The target is a nitrogenase-associated protein from Pseudomonadota.

Target sequence: MSTVVFYEKPGCKTNARQRRALEAAGHTVLVRDLLTEPWTAERLRDFFGQSPVPSWFNPAAPAIKTGAIVPADLDGDAALRRMLADPLLIRRPLAEVEGQRLAGFEALRDRLGLPADLDAVPTGCSHPHSPCTIPESPTSGSTGAPS

Starting nanobody (both chains are numbered sequentially): QVQLVESGGGLVQAGGSLRLSCAVSGRLGRLYSMGWFRQAPGKEREFVATIFSRLDFPLYADSVKGRFTISRDTAKNMVFLQMNSLKIEDTALYYCAVAQEDDDDDDDDDNSKIYWGQGTQVTVSS

Predicted complex (target, then binder):
């Protein structure tokens, strides 16, 4: 059990699922807004460590999809300058746990010793005491399955 | 839905100037960026310049820095490219592009939509 500082994009469903998975595994998650965090190049570089520069980027970012930024053409200093100007370029999530800075959910999951499918969306809702928004009573054995 | 119309291309002598315009119409969601790209015959499309909605400073390709200036009119949903000191290697079809942030319920990290114009030809002669 650890406290995780989790830098996410507000409104991102994938980051929210990842955060909930960490909480369900018993970790305390302190959420930060990656897009408004006052990053410095030095802080960001600590999250990326020795990984290759292209892996620092979010490949779904619009600037990458359009070709305005080509990660393979950038050295580390140029990459960080772009990310400070456009935080959507930064690979998400970034995390801090027990003094260690990590980039990407796979690295965080591995650091915490968690299963590879931790953030998968569960299928089916067969046994909650709270419902799938069914305020209904057990009136029945009916079900008020929502539909 | 969203349409982009470029204008201002044409034939110009090396050293000359042109100004490209792009008018964006239709319903845009939250705007992320507006930019210019170009494609010369037989080459891949390349980045020219982009201006971001949240950061009011532009990004330029190295090959055009100091010669080209991107600007926008947010009230009119227009983006412009002032091209000075044109060179023969600037000859290309110039595309306007607009990226918006989608706020949909999909599970993707970034659901930005990117819209492209049909392009305006710029030909630089010696």
């Amino acid at each position: 059990m650890s406290t995780v500082v989790f830098y996410e994009k507000p409104g991102c469903k994938t980051n929210a699922r990842q955060r909930r998975a960490l909480e369900a595994a018993g970790h305390t998650v302190l959420v930060r807004d990656l897009l408004t965090e006052p990053w410095t190049a030095e802080r960001l570089r600590d999250f990326f460590g020795q990984s290759p520069v292209p892996s620092w980027f979010n490949p779904a970012a619009p600037a990458i999809k359009t070709g305005a930024i080509v990660p393979a053409d950038l050295d580390g200093d140029a990459a960080l300058r772009r990310m400070l100007a456009d935080p959507l370029l930064i690979r998400r999530p970034l995390a801090e746990v027990e003094g260690q800075r990590l980039a990407g959910f796979e690295a965080l999951r591995d650091r915490l010793g968690l299963p590879a499918d931790l953030d998968a969306v569960p299928t089916g809702c067969s046994h909650p005491h709270s419902p799938c928004t069914i305020p209904e009573s057990p009136t029945s054995g009916s079900t008020g399955a929502p539909s | 839905q969203v349409q982009l119309v470029e204008s201002g291309g044409g034939l110009v002598q090396a050293g000359g100037s042109l100004r490209l315009s792009c008018a964006v119409s239709g319903r845009l969601g939250r705007l992320y960026s507006m930019g210019w790209f170009r494609q010369a015959p037989g080459k891949e499309r390349e980045f020219v310049a982009t201006i971001f909605s949240r950061l009011d400073f532009p990004l330029y390709a190295d090959s055009v820095k100091g010669r080209f200036t991107i600007s926008r009119d947010t009230a009119k949903n227009m983006v412009f490219l002032q091209m000075n000191s044109l060179k023969i290697e600037d000859t290309a079809l110039y595309y306007c592009a607009v990226a918006q942030e989608d706020d949909d319920d999909d599970d993707d990290d970034d659901n930005s939509k990117i819209y492209w114009g049909q392009g305006t030809q710029v030909t630089v002669s010696s």

All structures and binding outcomes here are computed predictions, not measurements.

## Step 1: D105G + I114T

This pair of CDR3 mutations is predicted to be harmful. In the parent sequence, D105 forms a salt bridge with target K13, and I114 rests against target K65 and T66. The variant gives up both a charge and some hydrophobic surface, and it cannot be placed reliably. Either loss could be responsible.

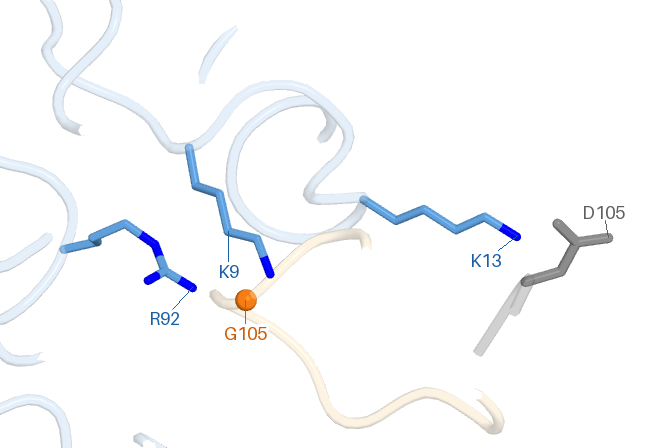
D105G laid onto the parent pose near target K9, K13 and R92, with the old side chain gray, the new one orange and target residues blue. The close-ups each come from a single predicted structure, whose polar contacts are dashed; a bond that most other predictions lack is treated as absent in the text.

## Step 2: D108Q + S112R

Predicted binding is weaker with D108Q + S112R. In CDR3, D108 only grazes target T14, and S112 grazes target P62 and K65. No dependable pose emerges, but making the loop more positive may be a poor match for the target's nearby lysines.

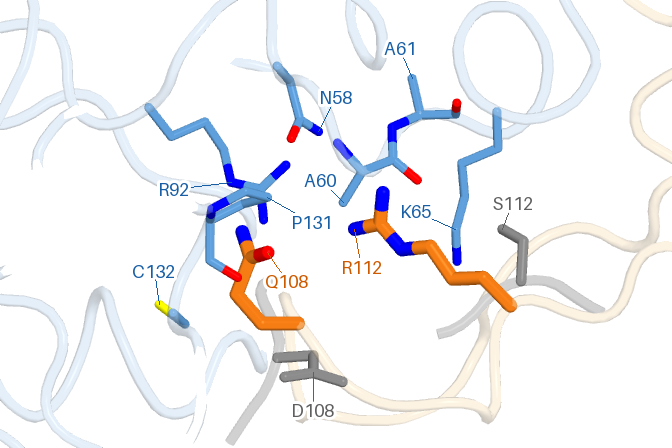
D108Q + S112R with target residues including A60, K65 and R92.

## Step 3: T50G + S112T

Predicted affinity holds about level with T50G + S112T, and the parent sequence stays. CDR2 position 50 loses a marginal contact with target A68. T112 settles against target P62 and K65 and hydrogen-bonds to the A60 backbone. However, binder Y32 leaves target P62, D86 and L88, so gains and losses may cancel.

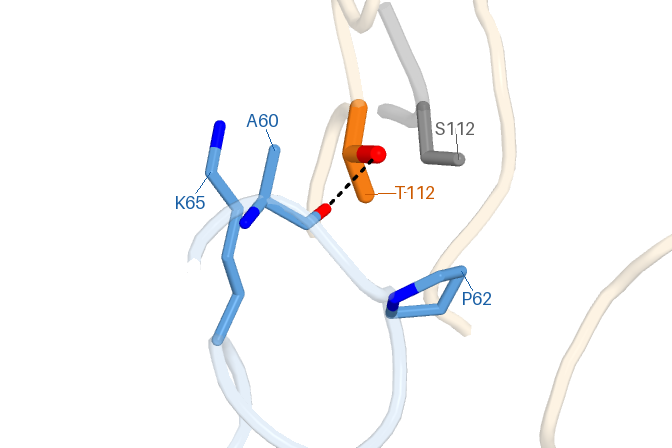
S112T beside target A60, P62 and K65.

## Step 4: R54K

R54K in CDR2 is expected to reduce affinity. The arginine makes only glancing contact with target L35, and the lysine variant has no reliable pose. Since the charge is retained, the guanidinium's reach or hydrogen bonding may matter, although the parent's contacts do not show why.

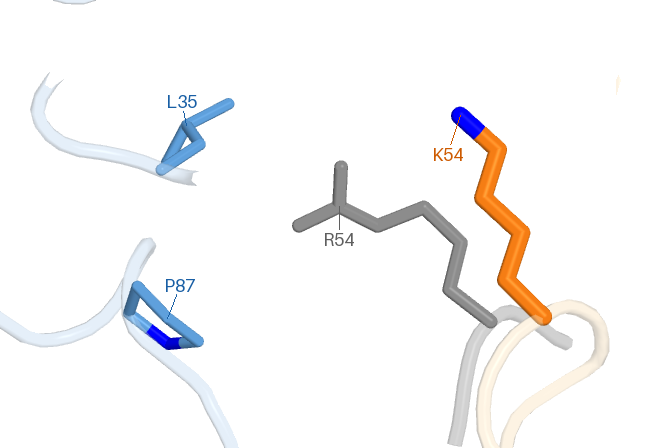
R54K laid onto the parent pose near target L35 and P87.

## Step 5: D106N

D106N is predicted to be harmless but offers no gain, so it is not kept. This CDR3 position moves from the edge of target K13 onto T14. Binder D105 exchanges its salt bridge with target K13 for one with R92, suggesting that the acidic loop can switch partners at little cost.

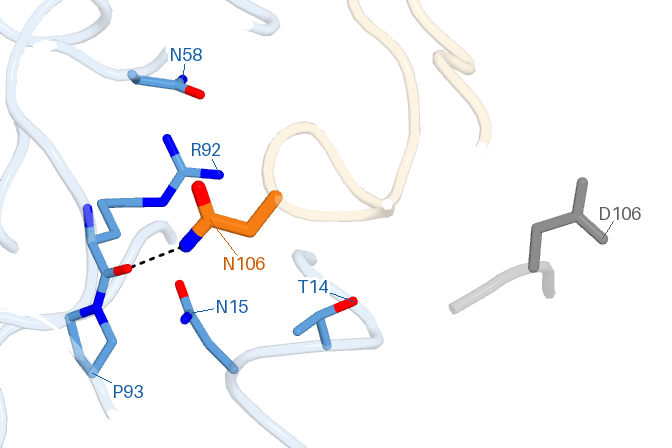
D106N with the old binder laid onto the new pose, near target T14, N58 and R92.

## Step 6: S112Y

Predicted affinity increases sharply with S112Y, and this variant becomes the parent sequence. Where serine only skimmed the surface, tyrosine lies against target P62 and hydrogen-bonds to the A60 backbone. The nanobody also resettles: in CDR2, F52 meets target A63 and A85, and R54 bonds to the target's L84 backbone, while CDR1's Y32 releases target P62 and D86.

T112 also reached the target's A60 backbone in step 3, without a net gain, so the benefit probably involves the wider repacking.

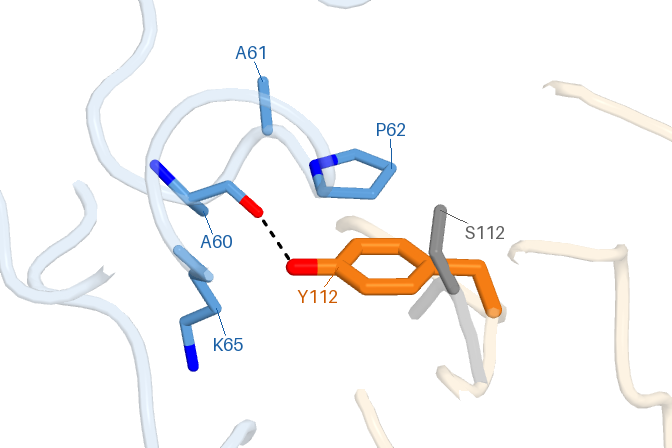
S112Y with the old binder laid onto the new pose, beside target A60, A61, P62 and K65.

## Step 7: N111Y

N111Y is predicted to be harmful. The CDR3 asparagine hydrogen-bonds to target K9, whereas tyrosine finds no lasting partner. Binder Y112 and R54 also lose their bonds to the target backbone. A compact polar side chain seems to suit this position better than a ring.

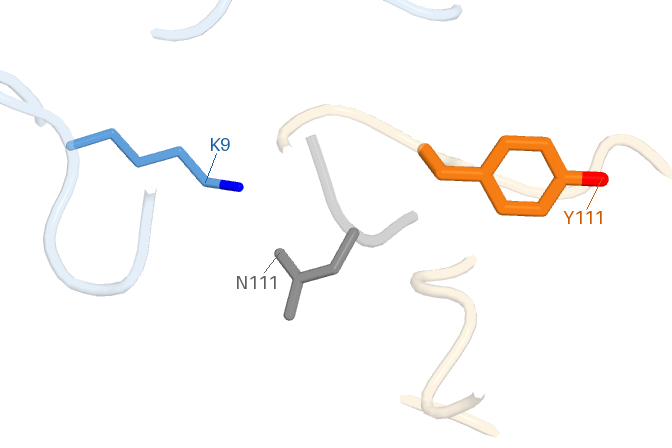
N111Y near target K9.

## Step 8: R30I + E101D

Predicted binding is much weaker with R30I + E101D. In CDR1, R30 brushes target L35 and isoleucine does not, while the shortened CDR3 acid just reaches target K9. Binder F52 slides from target A63 and A85 to P87 and L88. The small local changes hardly explain the loss, and neither mutation can be singled out.

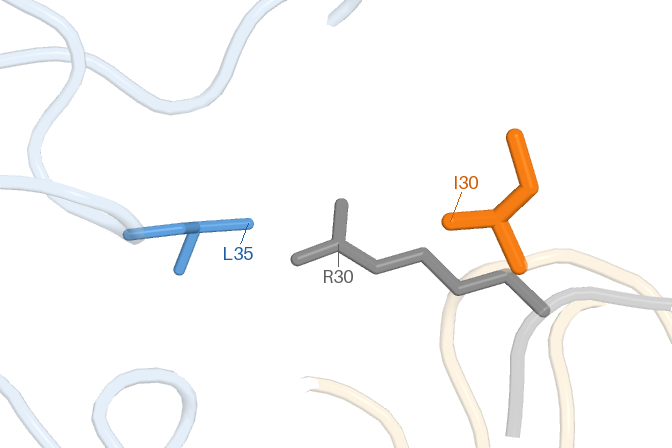
R30I near target L35.

## Step 9: D109M + I114W

These CDR3 mutations are expected to reduce affinity greatly. D109 sits against target C12 and hydrogen-bonds to T14, while its backbone bonds to target K9 and R92. I114 covers target P62 and T66. The variant has no trustworthy pose; lost polar bonds at 109, crowding at 114 or both could be the cause.

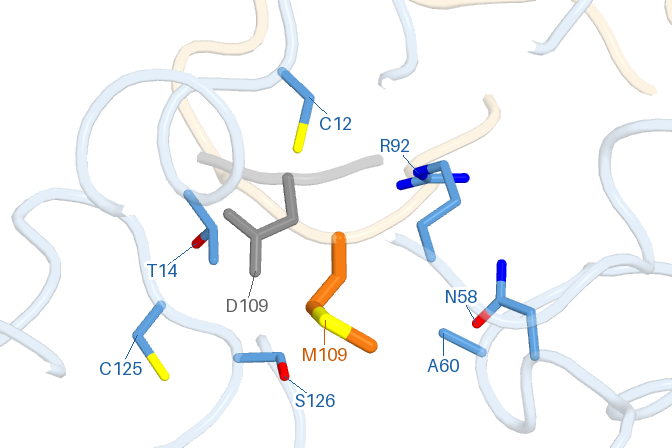
D109M among target residues including C12, T14 and R92.

## Step 10: G29S + N111Y

Predicted affinity decreases steeply with G29S + N111Y. Y111 again lacks the bond to target K9, and binder D108 loses its salt bridge with target K13. CDR1 position 29 makes no persistent contact as either residue. The drop exceeds that of N111Y alone, so G29S appears to add a cost, perhaps by restricting the loop's backbone.

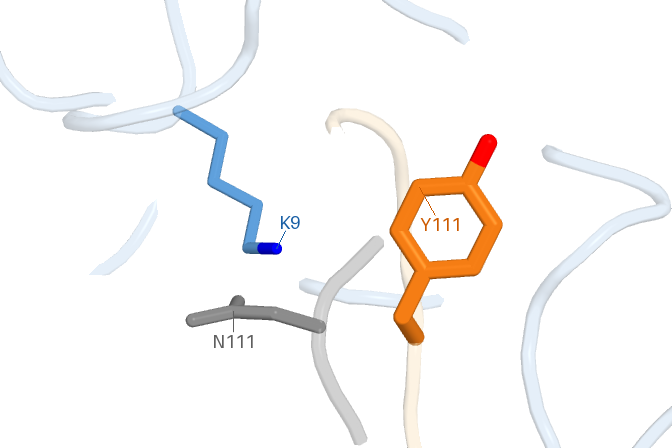
N111Y, from the double mutant, near target K9.

## Step 11: Y112S + K113I

Y112S + K113I leaves predicted binding about the same and is not adopted. Serine now keeps the contacts with target P62 and the A60 backbone, while neighboring position 113 stays off the target. Binder L31 picks up target L35, P87 and L88. A ring at 112 therefore seems dispensable in this context, possibly because I113 alters how CDR3 sits.

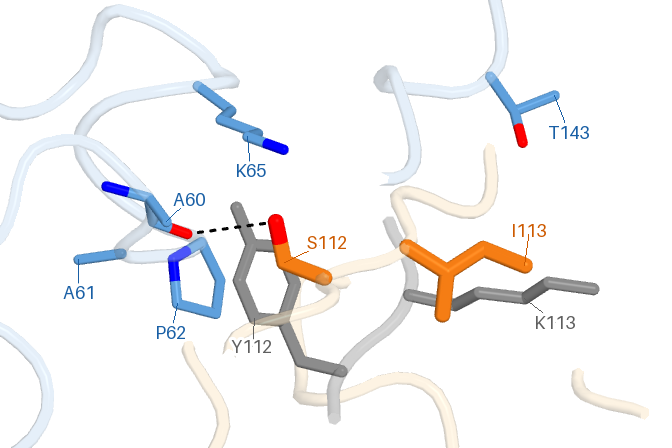
Y112S + K113I with the old binder laid onto the new pose, near target A60, P62 and K65.

## Step 12: R30G + Y112S

This combination is predicted to be very harmful. The nanobody docks differently, with G30 away from target L35 and S112 away from target A60 and P62. Reverting 112 probably forfeits the gain of step 6, this time without I113, so the contribution of R30G is uncertain.

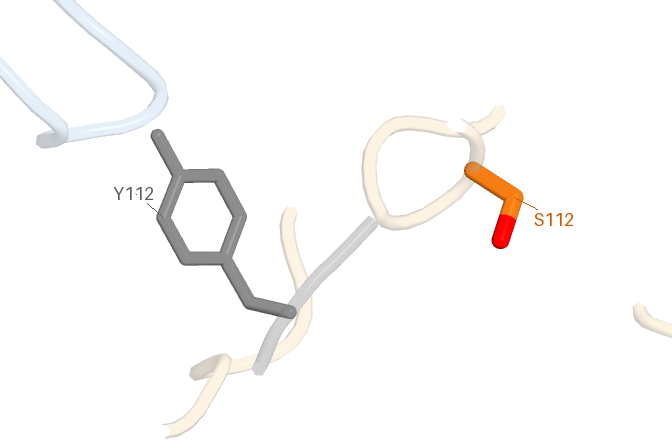
Y112S with the old binder laid onto the new pose, where no target residue is close enough to draw.

## Step 13: D109Y

Predicted binding is weaker with D109Y. Tyrosine leans on target T14 and R92 and keeps the backbone bond to R92, but loses aspartate's bonds to target K9 and T14. Binder Y112 also lets go of the target's A60 backbone. The ring may be too large for this polar site.

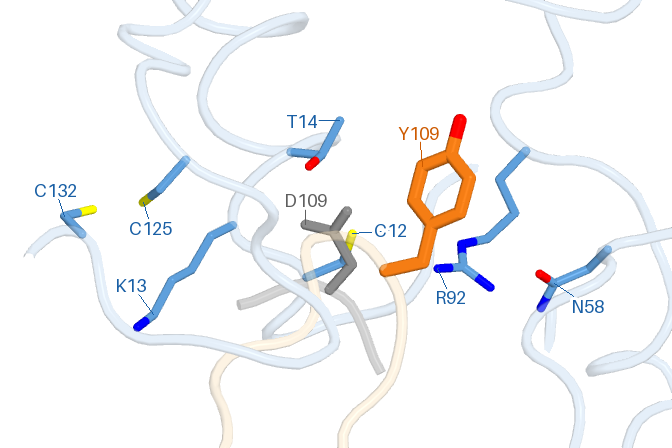
D109Y among target residues including C12, K13, T14 and R92.

## Step 14: R30I + Y112T

Predicted affinity decreases markedly with R30I + Y112T. Threonine retains the contacts with target A60 and P62 and adds K65, but I30 is disengaged from target L35, and binder R54 loses the target's L84 backbone. Steps 8 and 12 also replace R30 and fare badly, which casts suspicion on that change without isolating it.

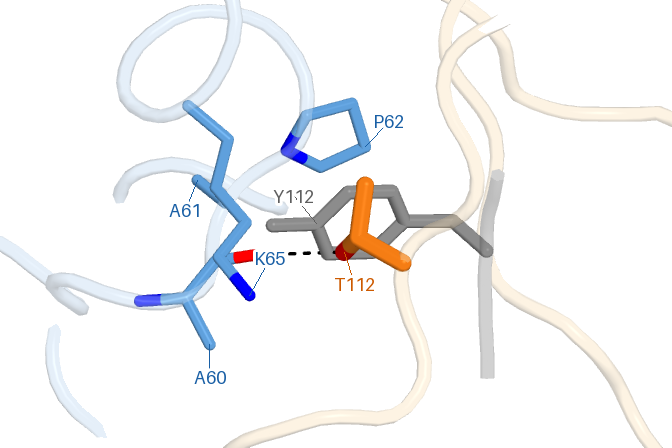
Y112T with the old binder laid onto the new pose, beside target A60, A61, P62 and K65.

## Step 15: L59G

L59G is expected to reduce affinity substantially. This CDR2 leucine nestles against target I69 and R82, and glycine has no side chain to fill the space. Binder R54 and D108 also lose their holds on target L84 and K13, respectively. The leucine likely serves as a hydrophobic anchor for the whole pose.

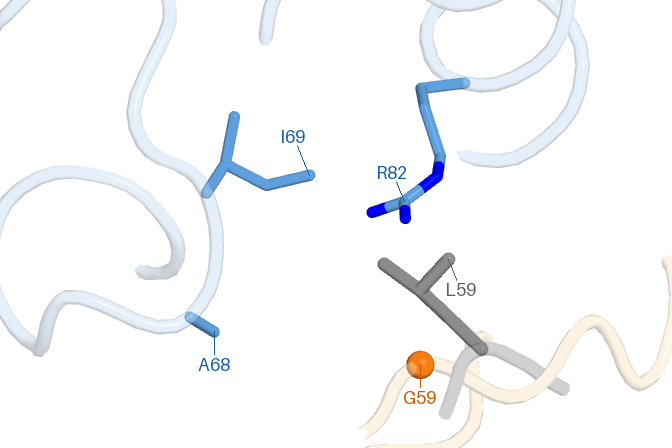
L59G near target A68, I69 and R82.

## Step 16: D109R

D109R is predicted to be harmful. Arginine touches target T14 and keeps the backbone bond to R92, but the bonds to target K9 and T14 disappear, as does binder D108's salt bridge with target K13. Charge repulsion may contribute, although neutral tyrosine also fares worse, making bulk a plausible shared cause.

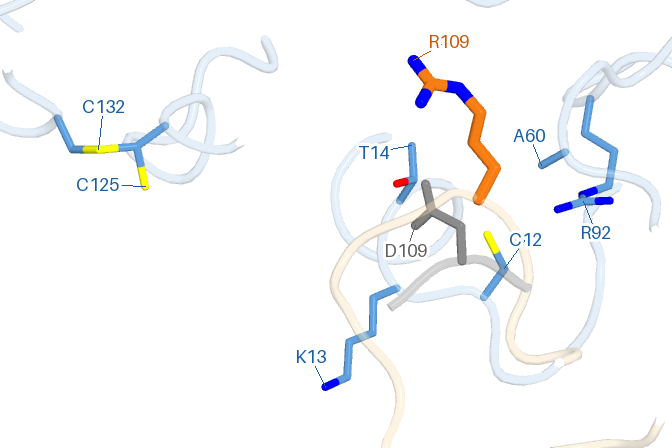
D109R among target residues including C12, K13, T14 and R92.

## Step 17: D109S + Y112V

Predicted binding is stronger with D109S + Y112V, which becomes the parent sequence. S109 withdraws from the target, while V112 gives up the bond to target A60 and fits against P62 and L88, a good match for a branched hydrophobic side chain. The acidic loop rearranges: binder D108 leaves target K13, D105 pairs with it instead, and E101 pairs with target K9.

A small residue at 109 may permit this rearrangement, but the mutations arrive together and neither can take the credit alone.

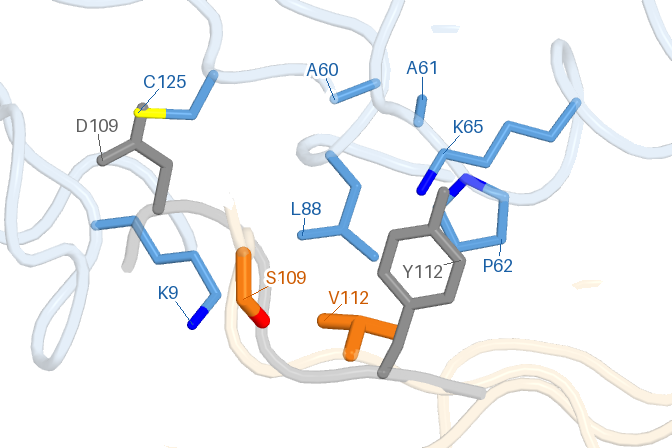
D109S + Y112V with target residues including K9, A60, P62 and L88.

## Step 18: Y32F

Y32F is predicted to be harmless, with no gain, and the parent sequence stays. Either CDR1 ring contacts target L35 and L88, so the hydroxyl seems unnecessary. Binder D105 and D107 lose their salt bridges with target K13 at no evident cost.

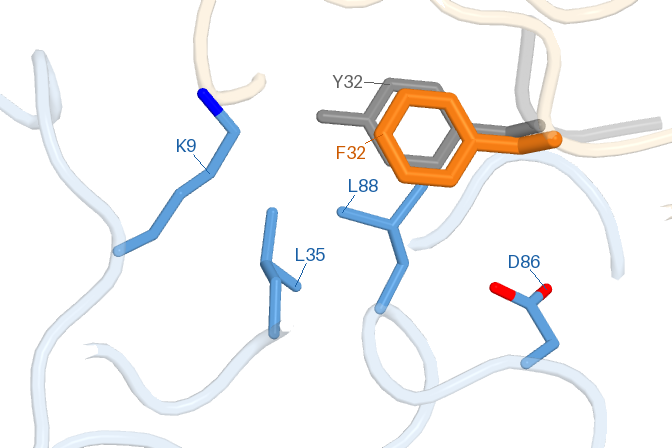
Y32F near target K9, L35, D86 and L88.

## What the target wants

The best design comes from step 17. It differs from the start by D109S + S112V, and its predicted binding is much stronger, with a confidently modelled interface.

Final sequence: QVQLVESGGGLVQAGGSLRLSCAVSGRLGRLYSMGWFRQAPGKEREFVATIFSRLDFPLYADSVKGRFTISRDTAKNMVFLQMNSLKIEDTALYYCAVAQEDDDDDDDSDNVKIYWGQGTQVTVSS

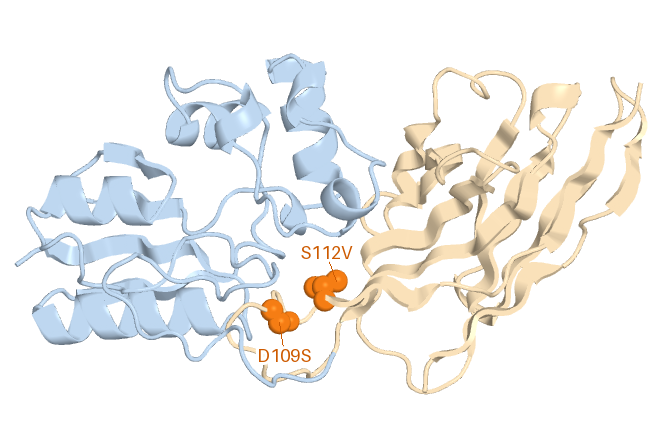
The final complex, with the target pale blue, the binder pale orange and the side chains that differ from the start as orange spheres.

The predictions favor broad hydrophobic coverage. Binder V112 and I114 cover target P62 and its surroundings, and an aromatic ring at 32 meets target L35 and L88. Binder F52, L55, F57 and L59 span the target's I69 and L84 to D86 patch, with the clearest evidence for L59. Framework F37, F47 and W116 lie along target T66 to A68, although none is tested by mutation. Arginine is preferred over lysine at binder position 54, where it reaches the target's L84 backbone.

The target's basic patch favors an acidic, polar CDR3. Binder E101 pairs with target K9, D105 and D107 with K13, and D110 with R92, while N111 bonds to the target's G11 backbone. Individual salt bridges appear exchangeable.

The predictions argue against bulky residues at binder positions 109 and 111 and against removing the L59 side chain. On less direct evidence, they favor keeping G29, R30 and I114.